Q: Which surface of the target does this nanobody cover?

A: It covers a patch made mostly of loops on 8-oxo-dGTP diphosphatase from Amycolatopsis, where prolines and aromatic rings lie among charged side chains. Every structure and outcome here is a prediction, with no binding measurements behind it.

Q: The target sequence is: MEHTHDIPEVVRLTADALVFVRRRTIWHILMIQRRWEPFRGCWAFPGGHVDPGETFQAAAVRELTEETGLRLADLRVLGIYDHPERDPRGRYVNVAFYAVVPAPIMPTAGDDAAHAAWVAVPWLLRNRGSIAFDHATILADAVPVLDRHTSEVTR

The starting nanobody is: QVQLQESGGGLVQPGGSLRLSCAASGFTISDYASSWVRQAPGEGREWVSTISKSGANTYYADSVKGRFTIARDNVKNTLYLLMDSLKSDDTAVYYCARLDDDDGRSTYWGQGTQVTVSS

Backbone model:
Amino acid sequence: MEHTHDIPEVVRLTADALVFVRRRTIWHILMIQRRWEPFRGCWAFPGGHVDPGETFQAAAVRELTEETGLRLADLRVLGIYDHPERDPRGRYVNVAFYAVVPAPIMPTAGDDAAHAAWVAVPWLLRNRGSIAFDHATILADAVPVLDRHTSEVTR
Amino acid sequence: QVQLQESGGGLVQPGGSLRLSCAASGFTISDYASSWVRQAPGEGREWVSTISKSGANTYYADSVKGRFTIARDNVKNTLYLLMDSLKSDDTAVYYCARLDDDDGRSTYWGQGTQVTVSS
């Protein structure tokens, strides 16, 4: 058996879109329920693989539209997520983007989602077992960004 | 040829235990992530558990967490599901699945093994 230490690691690229709306005093996020394994039926951010020739931002915009029907071009970078075990299928490097919208638009679930819905952020953070991959961690990282948005709006 | 063959199902009383096996042939099981999925009569498939490609991480649906354990034996090329504290709601056909990258549409499935929990 050959030494596994000498084999180059195949790395796959993904981009996710975290789209937020504030309803009264509670933040909600647009989520999809996964149609396919792994984590079938769990909540996940709209997103997916970066296609050949595509930037991370372009992939996030495209996947958001495909999975939810929302068309948003102004996505901002939240962070890069590259923990080697974050995806059970292999090595995935993800760039997460975010946007805040003024009102909840009814989503239309795409081919790779069983359901798309606005879900309360506090509920998701209390129910991490219902969330796919490392998306609970990514969501928690977004909370300070939402707090800054609230402060900026009230000034 | 890629094949997955489940075994170890059967009739068991509530509170009982079973170990399901999934023998893989035609590929090396540790080159892929693997899942257990179940389907009760008249229902869609329900995700049960996943083990990562490396074997370092395991994942469970809330309905089985704390009762089921996914494991893999790379020498025997076999996936396991250790089921404890079984309930009537666990009655289903259990399938193992090899997970490819991308989309999930390239998933390979076994034939399934029936688990029946009844008094």

How do they meet?

A: With each chain numbered sequentially, not by an antibody scheme, the binder's CDR2 sits against target Glu85 and Pro88. CDR3 reaches target Arg12 and Trp36 through Pro38, and the framework also leans on target Glu37.

Q: How does a candidate with S52M and K53S in CDR2 fare?

A: It comes out far behind the start in the prediction. Binder Ser52 hydrogen-bonds to target Glu85 and rests on Pro88, whose backbone pairs with that of binder Lys53. The candidate has no reliable placement. Methionine cannot replace the serine hydroxyl, which may matter, but neither substitution is isolated.

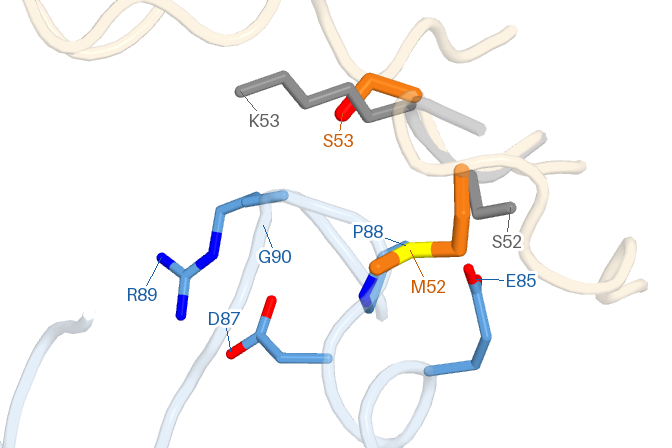
S52M and K53S are overlaid on the earlier pose near target Glu85 and Pro88, with old side chains gray, new ones orange and target residues blue. These views use one predicted model apiece and draw its polar contacts as dashes; the description keeps to bonds found in a majority of the models.

Q: What about D101E and R105E in CDR3?

A: This pair is predicted to boost binding. Binder Glu101 keeps aspartate's salt bridge to target Arg12 and adds a backbone hydrogen bond to Tyr92. Position 105 gives up target Trp36 and a salt bridge to Asp112, while binder Asp103 now lies against Trp36 and pairs with target Arg34. A more acidic loop may suit these arginines. Both substitutions carry forward as the working design.

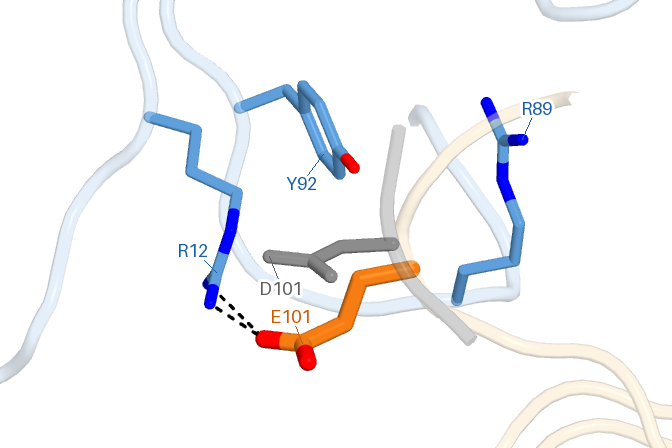
D101E is shown with target Arg12, Arg89 and Tyr92.

Q: What happens with D103V and G104V in the same loop?

A: They are predicted to be very harmful. In the working design, Asp103 forms salt bridges with target Arg34 and Arg89, and Gly104 grazes target Trp36. No dependable pose emerges with the valines, perhaps because they remove a charge and restrict the loop.

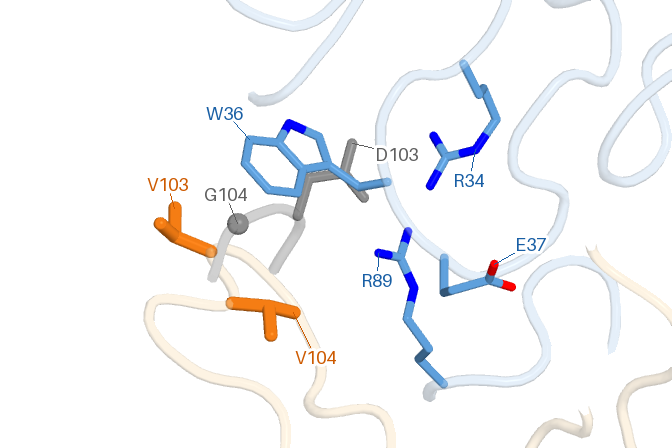
D103V and G104V are overlaid on the earlier pose near target Arg34, Trp36 and Arg89.

Q: And A33F in CDR1 with Y59I in CDR2?

A: The prediction puts this candidate far behind. Binder Ala33 tucks against target Pro88 and Arg89, while binder Tyr59 contacts Phe39 and Pro88 and hydrogen-bonds to the Glu85 backbone. The new contacts are uncertain, but phenylalanine may crowd the site, and isoleucine lacks tyrosine's ring and hydroxyl.

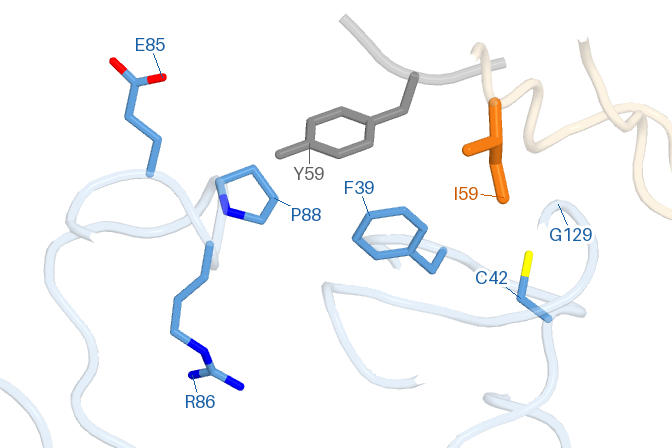
Y59I is shown with target Phe39, Glu85 and Pro88.

Q: What do T50M in CDR2 and E101W in CDR3 do?

A: They are predicted to diminish binding sharply. Binder Met50 keeps threonine's contact with target Pro88 and adds Pro38. Binder Trp101 spreads over target Val10, Arg12, Gly90 and Tyr92, but the Arg12 salt bridge disappears. Framework Val37 also loses target Glu37, and framework Trp47 loses Phe39 and Arg40. The added packing apparently cannot repay those losses.

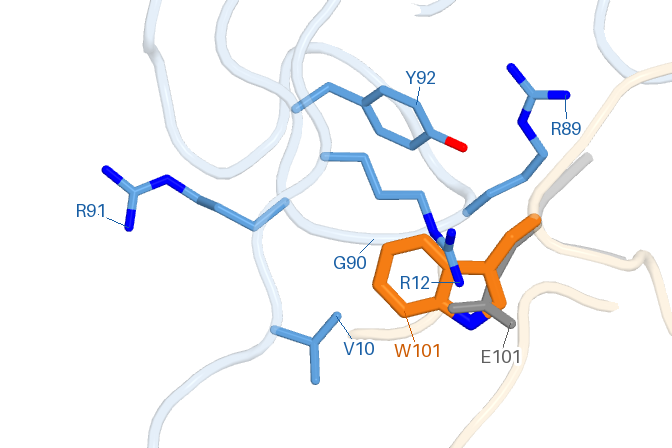
E101W is shown with target Val10, Arg12, Gly90 and Tyr92.

Q: How does K53R with D103Y compare?

A: It comes out far behind in the prediction, without a trustworthy pose. Binder Lys53 holds target Pro88 through its backbone, as arginine could in principle. Suspicion therefore leans toward binder Tyr103, which cannot reproduce aspartate's salt bridges, though the effects are not separated.

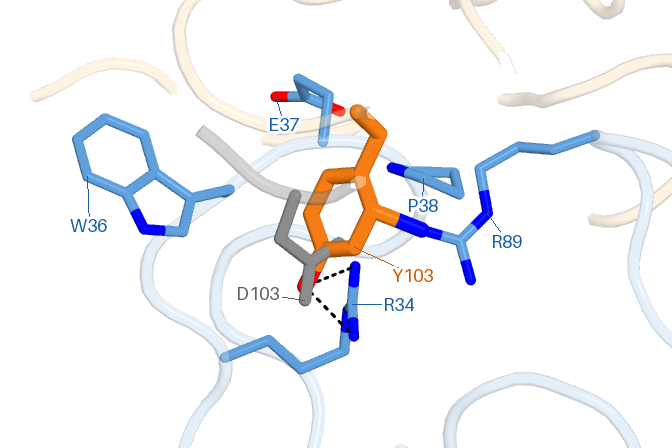
D103Y is shown with target Arg34, Trp36 and Arg89.

Q: What about A56Y in CDR2 and G104Y in CDR3?

A: Together they are predicted to be very harmful. Binder Ala56 only brushes target Glu85, as binder Gly104 does Trp36, and the tyrosines cannot be placed reliably. Such faint contacts do not explain the drop, although large rings might disturb the loops.

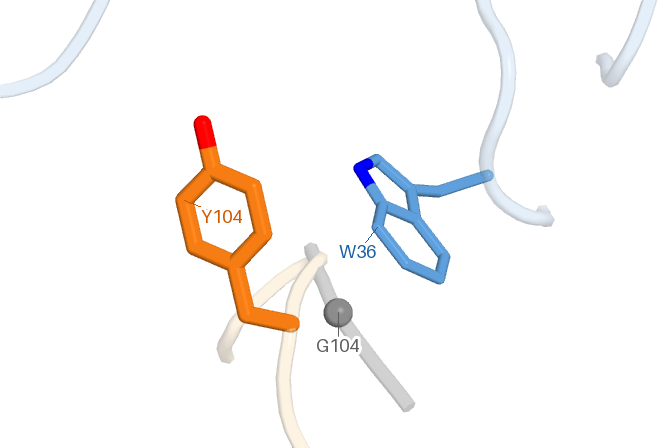
G104Y is shown beside target Trp36.

Q: Where do Y59S and E101Q land?

A: Far behind the working design in the prediction, with the binding arrangement unresolved. Serine removes the binder ring that lies on target Phe39 and Pro88. Glutamine has glutamate's reach but no charge to pair with target Arg12. Either loss could contribute.

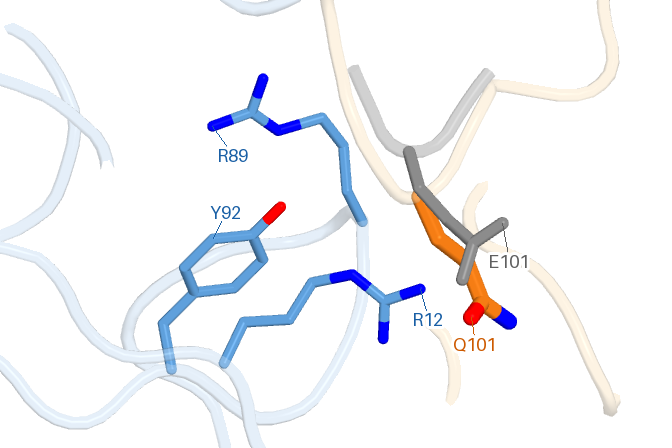
E101Q is shown with target Arg12, Arg89 and Tyr92.

Q: What follows from L99R and D103I, both in CDR3?

A: They are predicted to diminish binding greatly. Binder Leu99 nestles against target Glu37, Pro38 and Arg89, and binder Asp103 also pairs with Arg89. Adding a positive charge there while removing a negative one may cause repulsion, but there is no credible pose to check.

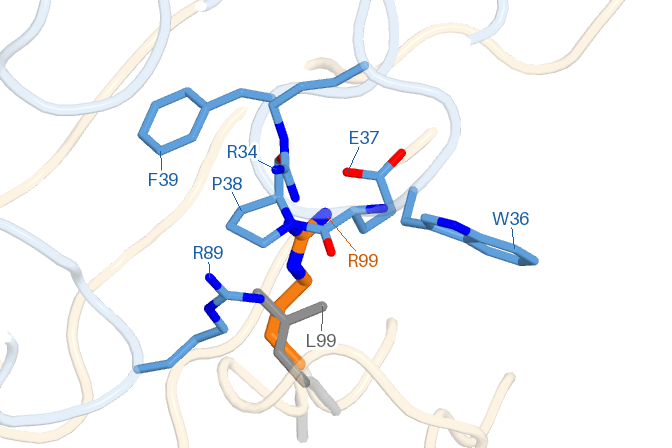
L99R is overlaid on the earlier pose near target Glu37, Pro38 and Arg89.

Q: And S52D with S54A in CDR2?

A: This combination is predicted to be very harmful. Both binder serines hydrogen-bond to target Glu85. Alanine has no hydroxyl to offer, and aspartate would bring like charges together, which plausibly explains why the candidate finds no convincing fit.

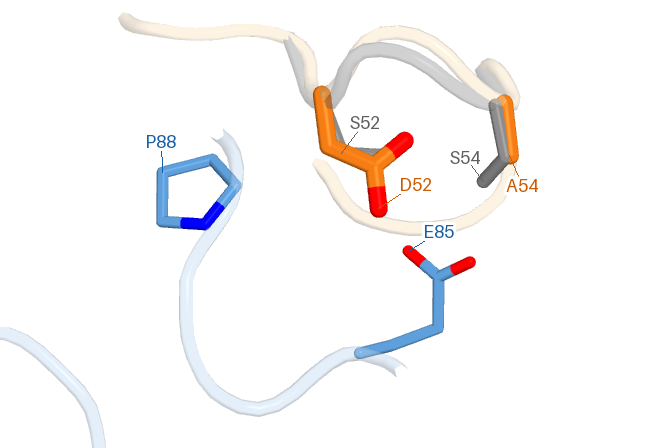
S52D and S54A are overlaid on the earlier pose near target Glu85 and Pro88.

Q: How do N57R in CDR2 and G104M in CDR3 fare?

A: They come out behind in the prediction. Where binder Asn57 hardly reaches target Glu85, Arg57 lies against Glu85 and His83 and hydrogen-bonds to the latter. Binder Ala56 also settles onto Glu85. However, binder Met104 makes no lasting contact, and binder Asp102 loses its hydrogen bond to target His49. Replacing the glycine may unsettle CDR3.

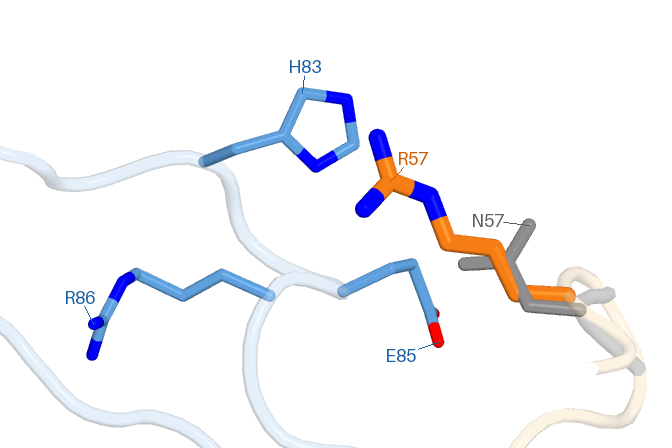
N57R is shown with target His83, Glu85 and Arg86.

Q: What about L99W with E101Y?

A: The pair is predicted to diminish binding steeply, and its placement is unclear. Tryptophan may be too large for leucine's spot beside target Glu37 and Pro38, while tyrosine cannot form the salt bridge to target Arg12.

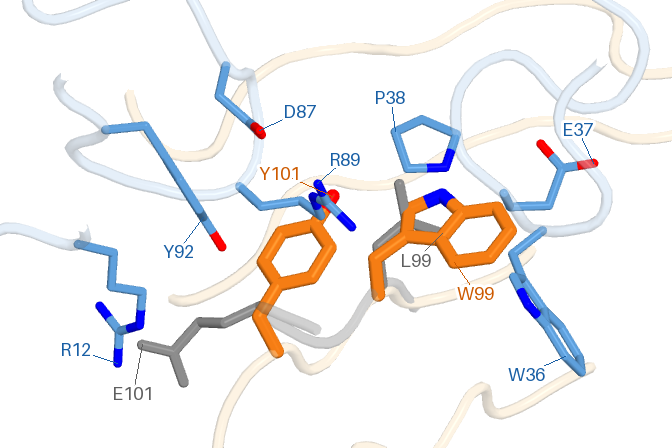
L99W and E101Y are overlaid on the earlier pose near target Arg12, Glu37, Pro38 and Tyr92.

Q: What is the effect of A33D with L99R?

A: It is predicted to be very harmful. Binder Ala33 and Leu99 offer nonpolar surfaces to target Pro88 and Pro38, respectively, and both touch Arg89. Burying charges there is probably costly, though no firm pose shows where they would go.

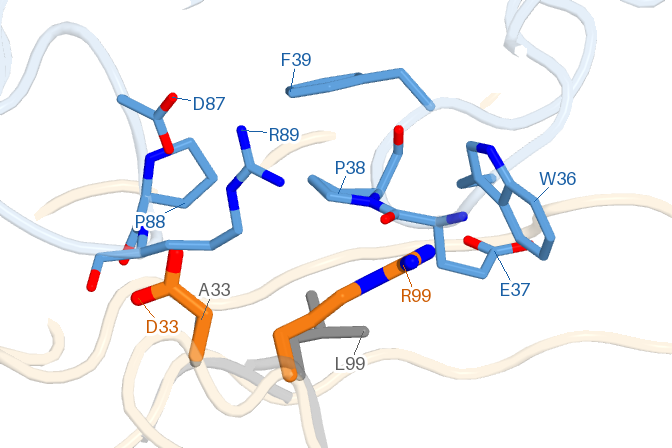
A33D and L99R are overlaid on the earlier pose near target Pro38, Pro88 and Arg89.

Q: And E101Q with D103W?

A: This candidate comes out far behind in the prediction. It neutralizes the binder side chains that pair with target Arg12, Arg34 and Arg89. Its own contacts are undetermined, but lost charge pairing is a reasonable explanation, perhaps compounded by tryptophan's bulk.

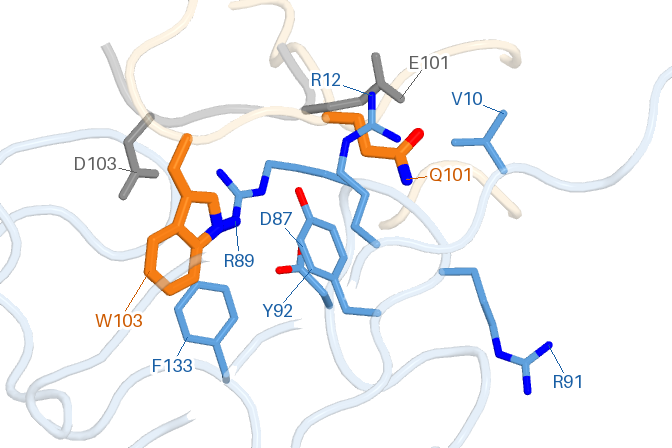
E101Q and D103W are shown with target Arg12, Arg89 and Tyr92.

Q: How about A33H with D102S?

A: These substitutions are predicted to diminish binding severely, leaving no reliable pose. Histidine may overfill alanine's place against target Pro88 and Arg89, and serine may fail to keep binder Asp102's hydrogen bond to target His49.

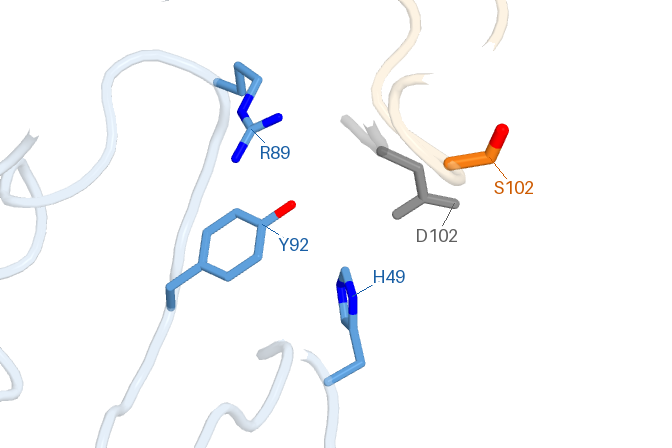
D102S is overlaid on the earlier pose near target His49, Arg89 and Tyr92.

Q: What do N57R in CDR2 and D100G in CDR3 do?

A: They are predicted to be helpful, and both join the working design. Binder Arg57 again replaces a glancing contact with packing against target His83 and Glu85 and a hydrogen bond to His83. Binder Gly100, like the aspartate, only skims target Arg89. Elsewhere, binder Asp62 gains a hydrogen bond to the target's Ser130 backbone and binder Asp102 gains one to Tyr92, while binder Glu101 loses packing against Arg12 but keeps the salt bridge. Glycine may let CDR3 adjust, but neither substitution can take sole credit.

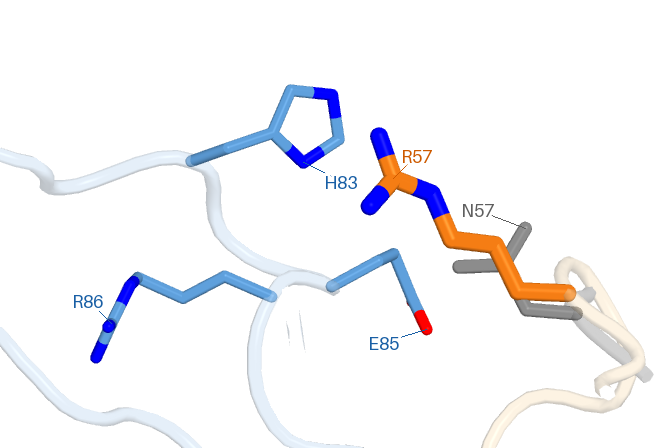
N57R appears beside target His83, Glu85 and Arg86.

Q: Which design ranks highest overall?

A: The one carrying N57R, D100G, D101E and R105E comes out far ahead of the start in the prediction, with moderate confidence in its modelled interface.

Its sequence is: QVQLQESGGGLVQPGGSLRLSCAASGFTISDYASSWVRQAPGEGREWVSTISKSGARTYYADSVKGRFTIARDNVKNTLYLLMDSLKSDDTAVYYCARLGEDDGESTYWGQGTQVTVSS

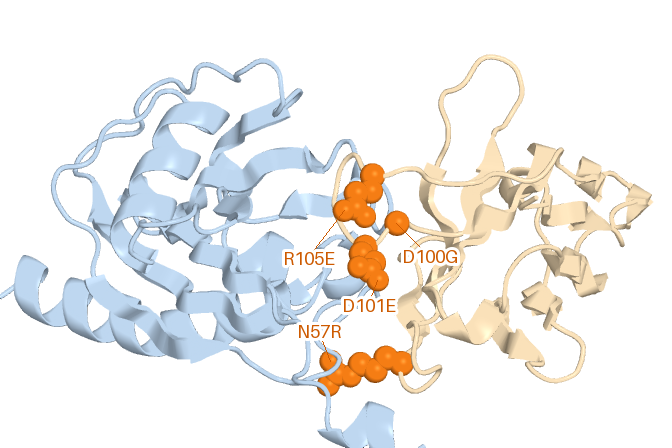
The final complex shows the target in pale blue and the binder in pale orange, with side chains that differ from the start as orange spheres.

Q: What does this target want from a binder?

A: The predictions favor an acidic CDR3, with Glu101 facing target Arg12, Asp102 facing target His49 and Tyr92, and Asp103 between target Arg34 and Arg89. In CDR2 they favor small hydroxyl side chains at 52 and 54 for target Glu85, tyrosine at 59 against target Phe39 and Pro88, and, when paired with Gly100, arginine at 57 for target His83. Binder Ala33 and Leu99 supply compact nonpolar packing by the target's prolines, while framework Val37, Trp47 and Trp109 cover target Glu37.

Because the substitutions come in pairs, each positional preference is an inference. The predictions argue against removing the charges at binder positions 101 to 103, replacing those CDR2 hydroxyls, putting bulk or charge at 33 or 99, and enlarging Gly104.